Q: The target is a rhodanese-like domain-containing protein from Cellulomonadaceae: MAVTTGTTWDIVLSNAPVSTTPRAAVSPRAAYQAALYGRAVLVDLRTARRRDRDGDLPPEVATVVVDRLELGVWLRESLASRVFLVDDDGARAGRLARGGDPRVTSVEGGFTGWLAAGLPAA

The starting binder is a nanobody, numbered sequentially along its chain: QLQLVESGGGLVQAGGSMRLSCAASGSKFISYMGWHRQAPGKQRELVAAISNKKIIYDDSVKGRFTISRDNTKNTVYLQMNSLKVEDTAVYYCARQYGIRYLGAYWGQGTQVTVSS

The predicted pose of the binder on its target:
Amino acid sequence: MAVTTGTTWDIVLSNAPVSTTPRAAVSPRAAYQAALYGRAVLVDLRTARRRDRDGDLPPEVATVVVDRLELGVWLRESLASRVFLVDDDGARAGRLARGGDPRVTSVEGGFTGWLAAGLPAA
Amino acid sequence: QLQLVESGGGLVQAGGSMRLSCAASGSKFISYMGWHRQAPGKQRELVAAISNKKIIYDDSVKGRFTISRDNTKNTVYLQMNSLKVEDTAVYYCARQYGIRYLGAYWGQGTQVTVSS
Repeated sequence: MAVTTGTTWDIVLSNAPVSTTPRAAVSPRAAYQAALYGRAVLVDLRTARRRDRDGDLPPEVATVVVDRLELGVWLRESLASRVFLVDDDGARAGRLARGGDPRVTSVEGGFTGWLAAGLPAA
Repeated sequence: QLQLVESGGGLVQAGGSMRLSCAASGSKFISYMGWHRQAPGKQRELVAAISNKKIIYDDSVKGRFTISRDNTKNTVYLQMNSLKVEDTAVYYCARQYGIRYLGAYWGQGTQVTVSS
């Protein structure tokens, strides 16, 4: 499952067929499975304080922490083909996902929904 | 904009030690960092990865290399002991997507040459 060629991994994340129909949100379970197999990157928008309090997304999936105010810069520089935004409860991530980048959707219910689905956390 | 600057490489005799540094500046995109290496004619391979909670090493370097980070300096280190000629490579600092997946941001690399 892991990436076998370092210099092309970010680009290879985009090899899977990409849906041209945007979705408003994905379920936590669907997001987990996509990130576990490297087909999407979970972008954790939560503050350090909230991650310390509530836990982290599991390091075994494709995930990165991005400050919410830096999301636009990160998206311009990222070659990931699918990006799932994770906030605390899904509300702000859902609004940000509708910001026009077709690669981007949000995780339904945010990290709260992730935990409620019984998914791994660190 | 995130910038990663590797330093500390050079020439060292087999059995010696060397410490690589990777200074990150710019944005706060840093949650998982890794060291990778690429020998001539070979594919780039993960050497070690670190987050605030987990460290992973490639089997070929376990017990000889130590990855660490200093969050106050936004710097990741790779301490390399008991170096072998087979460790000769360009070493890259990289941002990871988690511990297992390569990220979008790479440094320019620093050459490590181990002579017998």

How does it sit?

A: All structures and binding outcomes here are computed predictions, not assay measurements. In CDR3, G98 and I99 form backbone hydrogen bonds with target T63 and P59, Y97 covers a hydrophobic patch including target V41, A62 and V64, and Y101 and L102 meet target W9. CDR1 rests F29 against target W74 and bonds S31 to the backbone of target V65. In CDR2, K53 pairs with target D56. This is our first reference.

Q: What does G98→S + Y101→F + L102→I do?

A: It is predicted to impair binding, and no reliable pose emerges. Serine might crowd the backbone pairing with target T63, and phenylalanine lacks the hydroxyl that probably bonds to target L36, but the replacements cannot be judged separately.

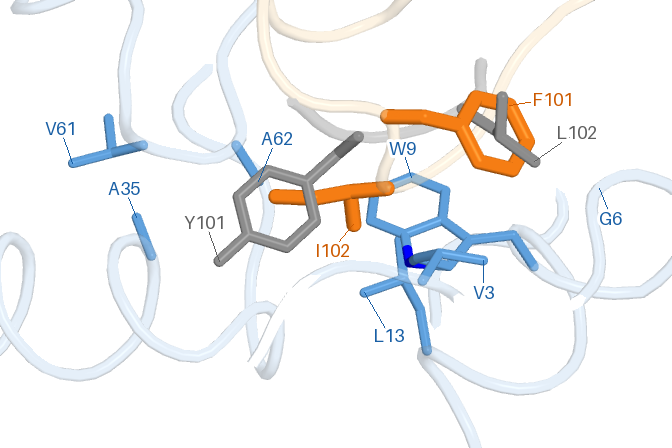
Y101→F and L102→I near target W9 and V61, with old side chains gray, new ones orange and target residues blue. The close-ups each come from a single predicted structure, whose polar contacts are dashed; a bond that most other predictions lack is treated as absent in the text.

Q: And N52→D?

A: This mutant is expected to be a stronger binder and becomes the reference. The asparagine has no stable partner, whereas aspartate forms a salt bridge with target R51, the likely source of the gain. Binder S27 also gains a hydrogen bond to target E77, while binder F29 loses some packing.

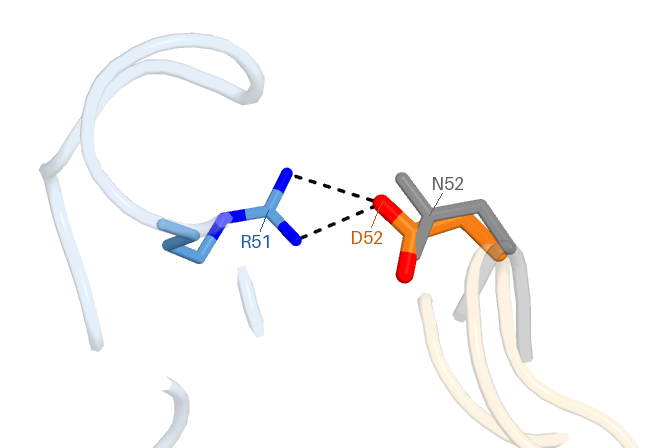
N52→D beside target R51.

Q: What about S31→G + D52→E + Y97→R?

A: It is expected to hurt greatly. The replacements alter the partners of target V65, R51 and the V41 patch at once, and without a dependable pose the cause stays open.

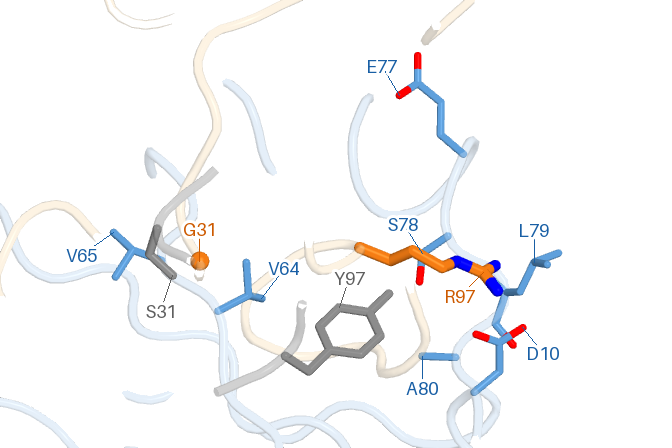
Y97→R and S31→G with target V64, V65 and L79.

Q: How does Y97→F + I99→P + G103→K fare?

A: It is predicted to be very damaging, with its placement uncertain. Proline could disrupt the backbone bond to target P59, or lysine might not fit where glycine grazes target D10. Neither is isolated from the loss of the tyrosine hydroxyl.

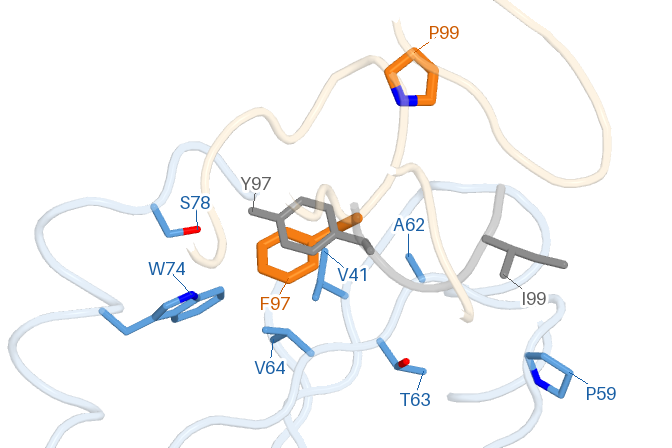
Y97→F and I99→P near target V41, P59 and V64.

Q: And Y97→R alone?

A: It is expected to be a far weaker binder. No convincing pose results, but the reference's ring lies on target V41, A62 and V64, a nonpolar surface that presumably suits a flexible, charged side chain poorly.

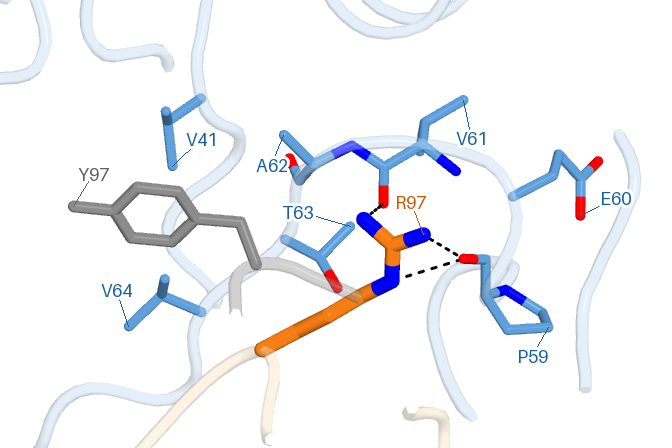
Y97→R with target V41, A62 and V64.

Q: What does K54→F do in CDR2?

A: It is predicted to improve binding and joins D52 in the reference. Lysine only brushes target A122, while phenylalanine lies against both A122 and D56 of the target in a shifted pose. The ring probably covers this surface better.

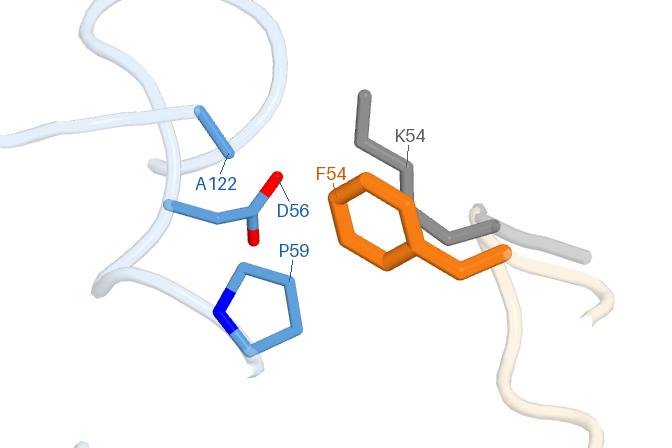
K54→F beside target D56, P59 and A122.

Q: And Q96→G in CDR3?

A: It is predicted to impair binding severely. Either residue only skims target T63 and V64, but binder S31 and G98 lose their hydrogen bonds to target V65 and T63. New contacts from binder F29 and I30 apparently cannot compensate. Glutamine may help hold the loops in shape.

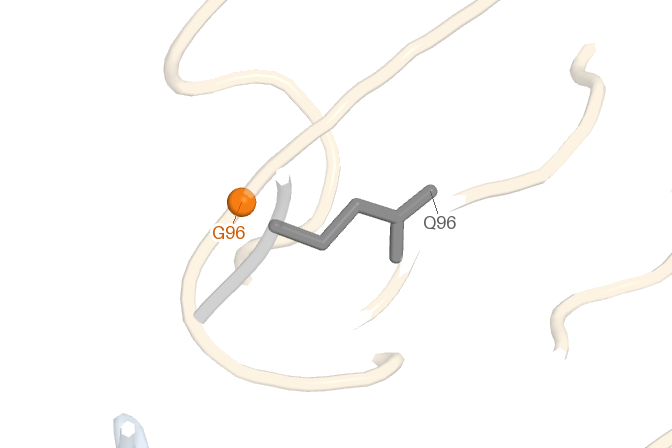
Q96→G, with no target residue near enough to draw.

Q: What happens with S31→H?

A: It is expected to hurt. Histidine still touches target V65 but loses serine's hydrogen bond to that backbone and its contact with target V64. The pose moves, bringing binder K28 into a salt bridge with target E70, yet a small hydroxyl side chain seems the better fit.

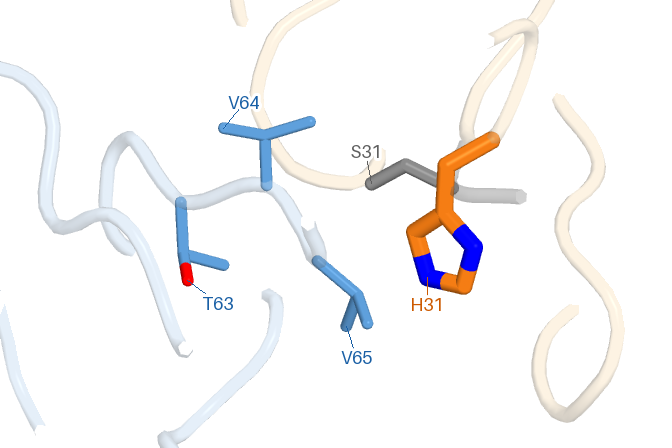
S31→H beside target T63, V64 and V65.

Q: And next door, I30→L?

A: This is expected to be a weaker binder. Isoleucine rests against target V65 and V66, whereas leucine makes no lasting contact, and binder S31 also loses packing on target V65. Both side chains are hydrophobic and equal in size, so branching probably matters.

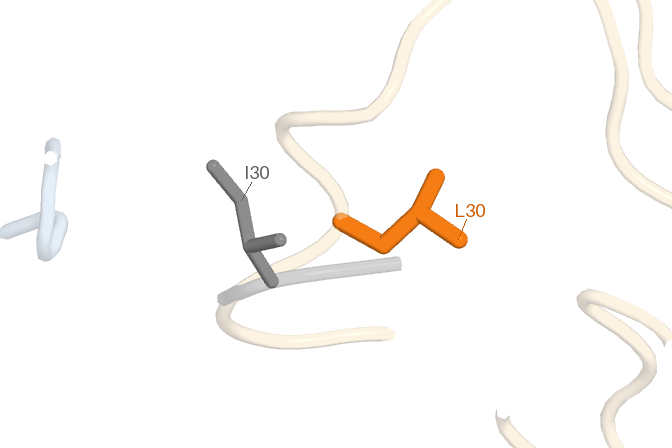
I30→L, with no target residue within drawing range.

Q: What about D52→G + K53→R + I99→L?

A: It is predicted to be highly damaging, and the pose is unresolved. Glycine removes the charge that pairs with target R51, and arginine may not reproduce lysine's salt bridges to target D52 and D56. The mutant does not separate these from the change beside target P59.

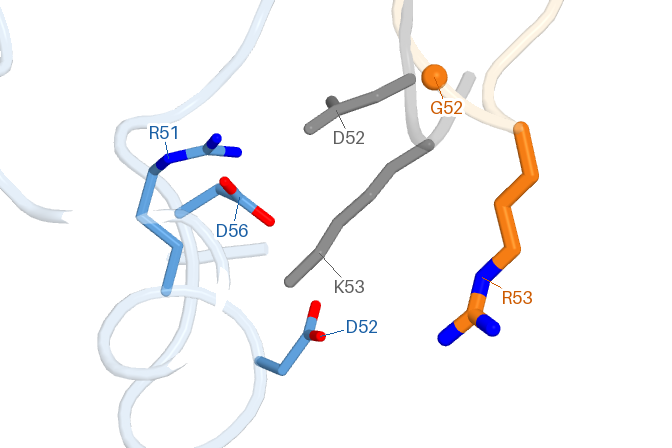
K53→R and D52→G near target R51, D52 and D56.

Q: How does I56→Y fare?

A: It is predicted to be advantageous and is carried into the reference. The pose shifts, but neither side chain consistently touches the target, so the contacts do not explain the gain.

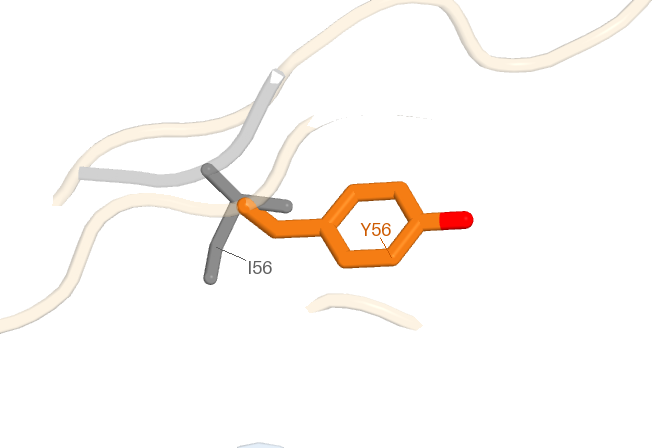
I56→Y, with no target residue close enough to show.

Q: And S27→N + Y32→H + L102→V?

A: The combination is predicted to impair binding. Asparagine gains a hydrogen bond to target E77, but histidine trades target P59 and T63 for V64, and valine hardly reaches target W9. Binder K53 and F54 also lose interactions with target D56. The losses plausibly outweigh the gain, though no single replacement can be blamed.

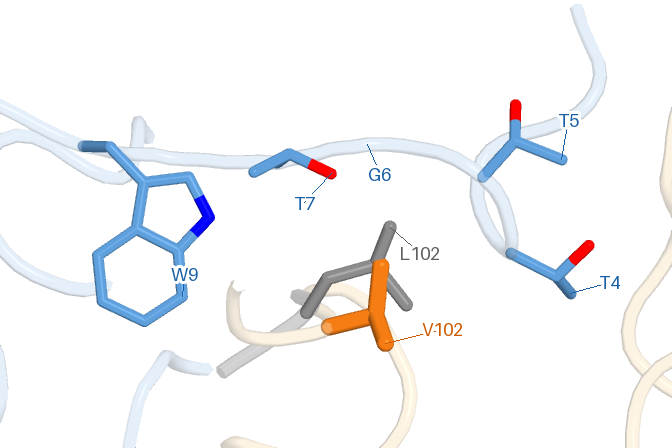
L102→V near target G6 and W9.

Q: What does A104→L do?

A: It is expected to hurt. Both residues touch target L79, but binder K53 loses its hydrogen bond to target R51 and its salt bridge to target D56. The extra bulk may nudge the binder enough to disturb CDR2.

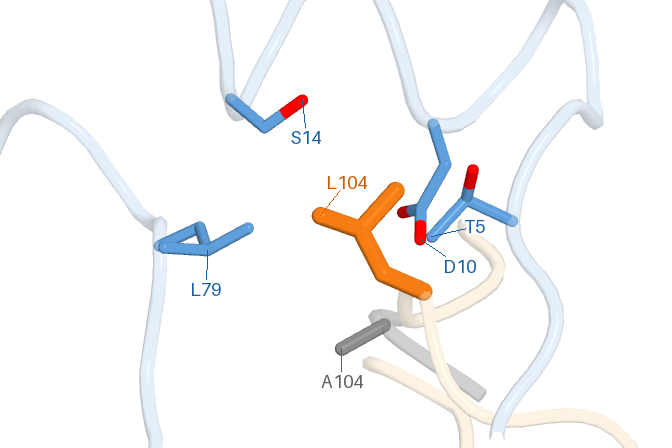
A104→L with target D10 and L79.

Q: And F29→N?

A: This mutant is expected to be a much weaker binder, with no trustworthy pose. In the reference, the ring lies against target E70, V73 and W74, and a small polar amide probably cannot cover that largely hydrophobic surface.

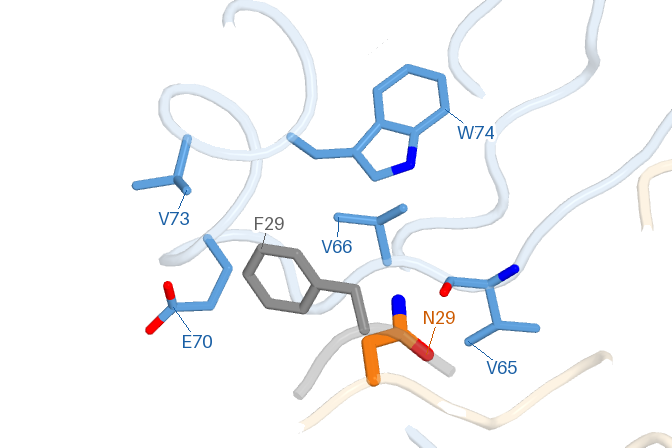
F29→N near target E70, V73 and W74.

Q: What about L102→Q?

A: It is predicted to be severely damaging, and its placement is unclear. Leucine leans on target W9, so the likely cost is putting a polar amide in nonpolar surroundings.

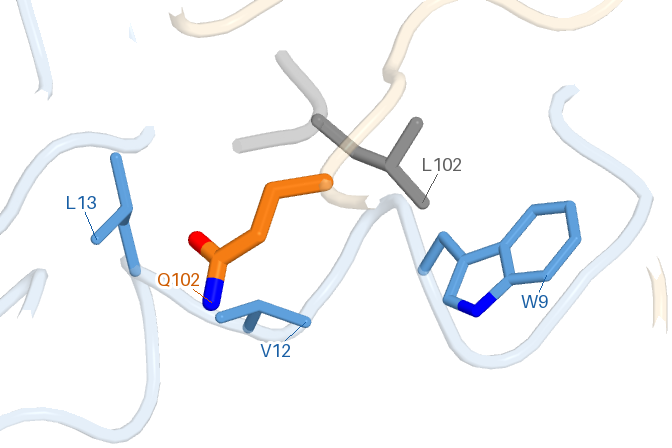
L102→Q with target W9, V12 and L13.

Q: And I99→L + R100→Y + L102→F?

A: Together they are expected to help, and the mutant becomes the reference. Leucine keeps the backbone bond to target P59, tyrosine takes arginine's place against target E60, and phenylalanine meets target T5 and G6 instead of W9. The pose shifts, and binder Y101 and A104 give up some contacts. The new rings may fit the surface better, but no one replacement earns the credit.

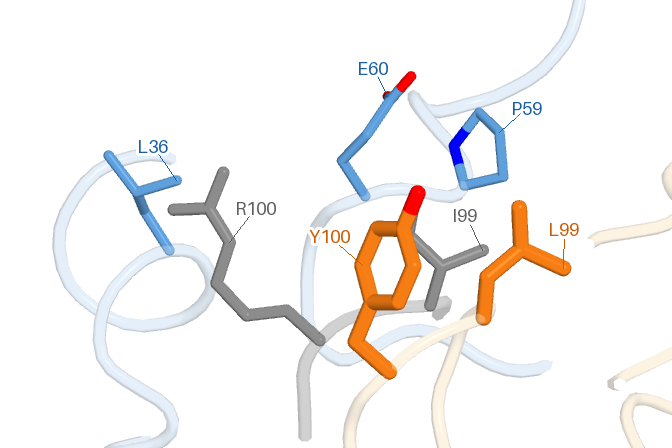
R100→Y and I99→L near target L36, P59 and E60.

Q: Which design ranks highest overall?

A: That one, carrying N52→D + K54→F + I56→Y + I99→L + R100→Y + L102→F. It has a confidently modelled interface and is predicted to bind far better than the start: QLQLVESGGGLVQAGGSMRLSCAASGSKFISYMGWHRQAPGKQRELVAAISDKFIYYDDSVKGRFTISRDNTKNTVYLQMNSLKVEDTAVYYCARQYGLYYFGAYWGQGTQVTVSS

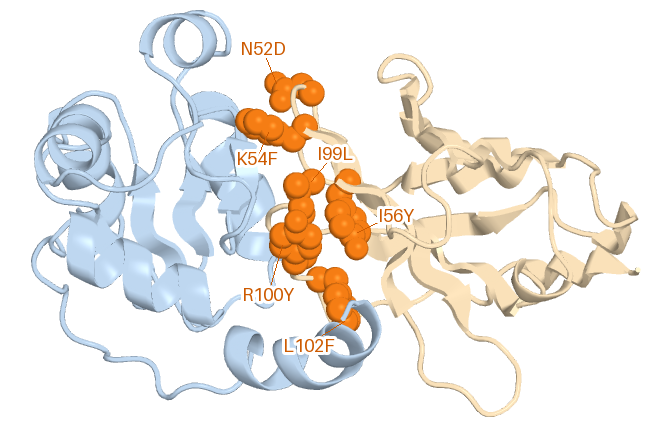
The whole final complex, with the target pale blue, the binder pale orange and side chains that differ from the start as orange spheres.

Q: So what does this target want from a binder?

A: The predictions favor a CDR3 whose G98 and L99 pair with the backbone of target T63 and P59. Around them, Y97 covers target V41, A62 and V64, Y101 meets target W9 and bonds to the backbone of target L36, and position 102 does best large and nonpolar.

In CDR2 they favor complementary charges, binder D52 against target R51 and binder K53 against target D52 and D56, with a ring at 54 reaching target A122. Tyrosine at binder 56 is favored for unclear reasons. In CDR1 they prefer aromatic F29, branched I30 and a small S31 that bonds to the backbone of target V65.

They disfavor arginine at binder 97, polar amides at 29 or 102, extra bulk at 31 or 104, and glycine at 96, even though that position scarcely meets the target.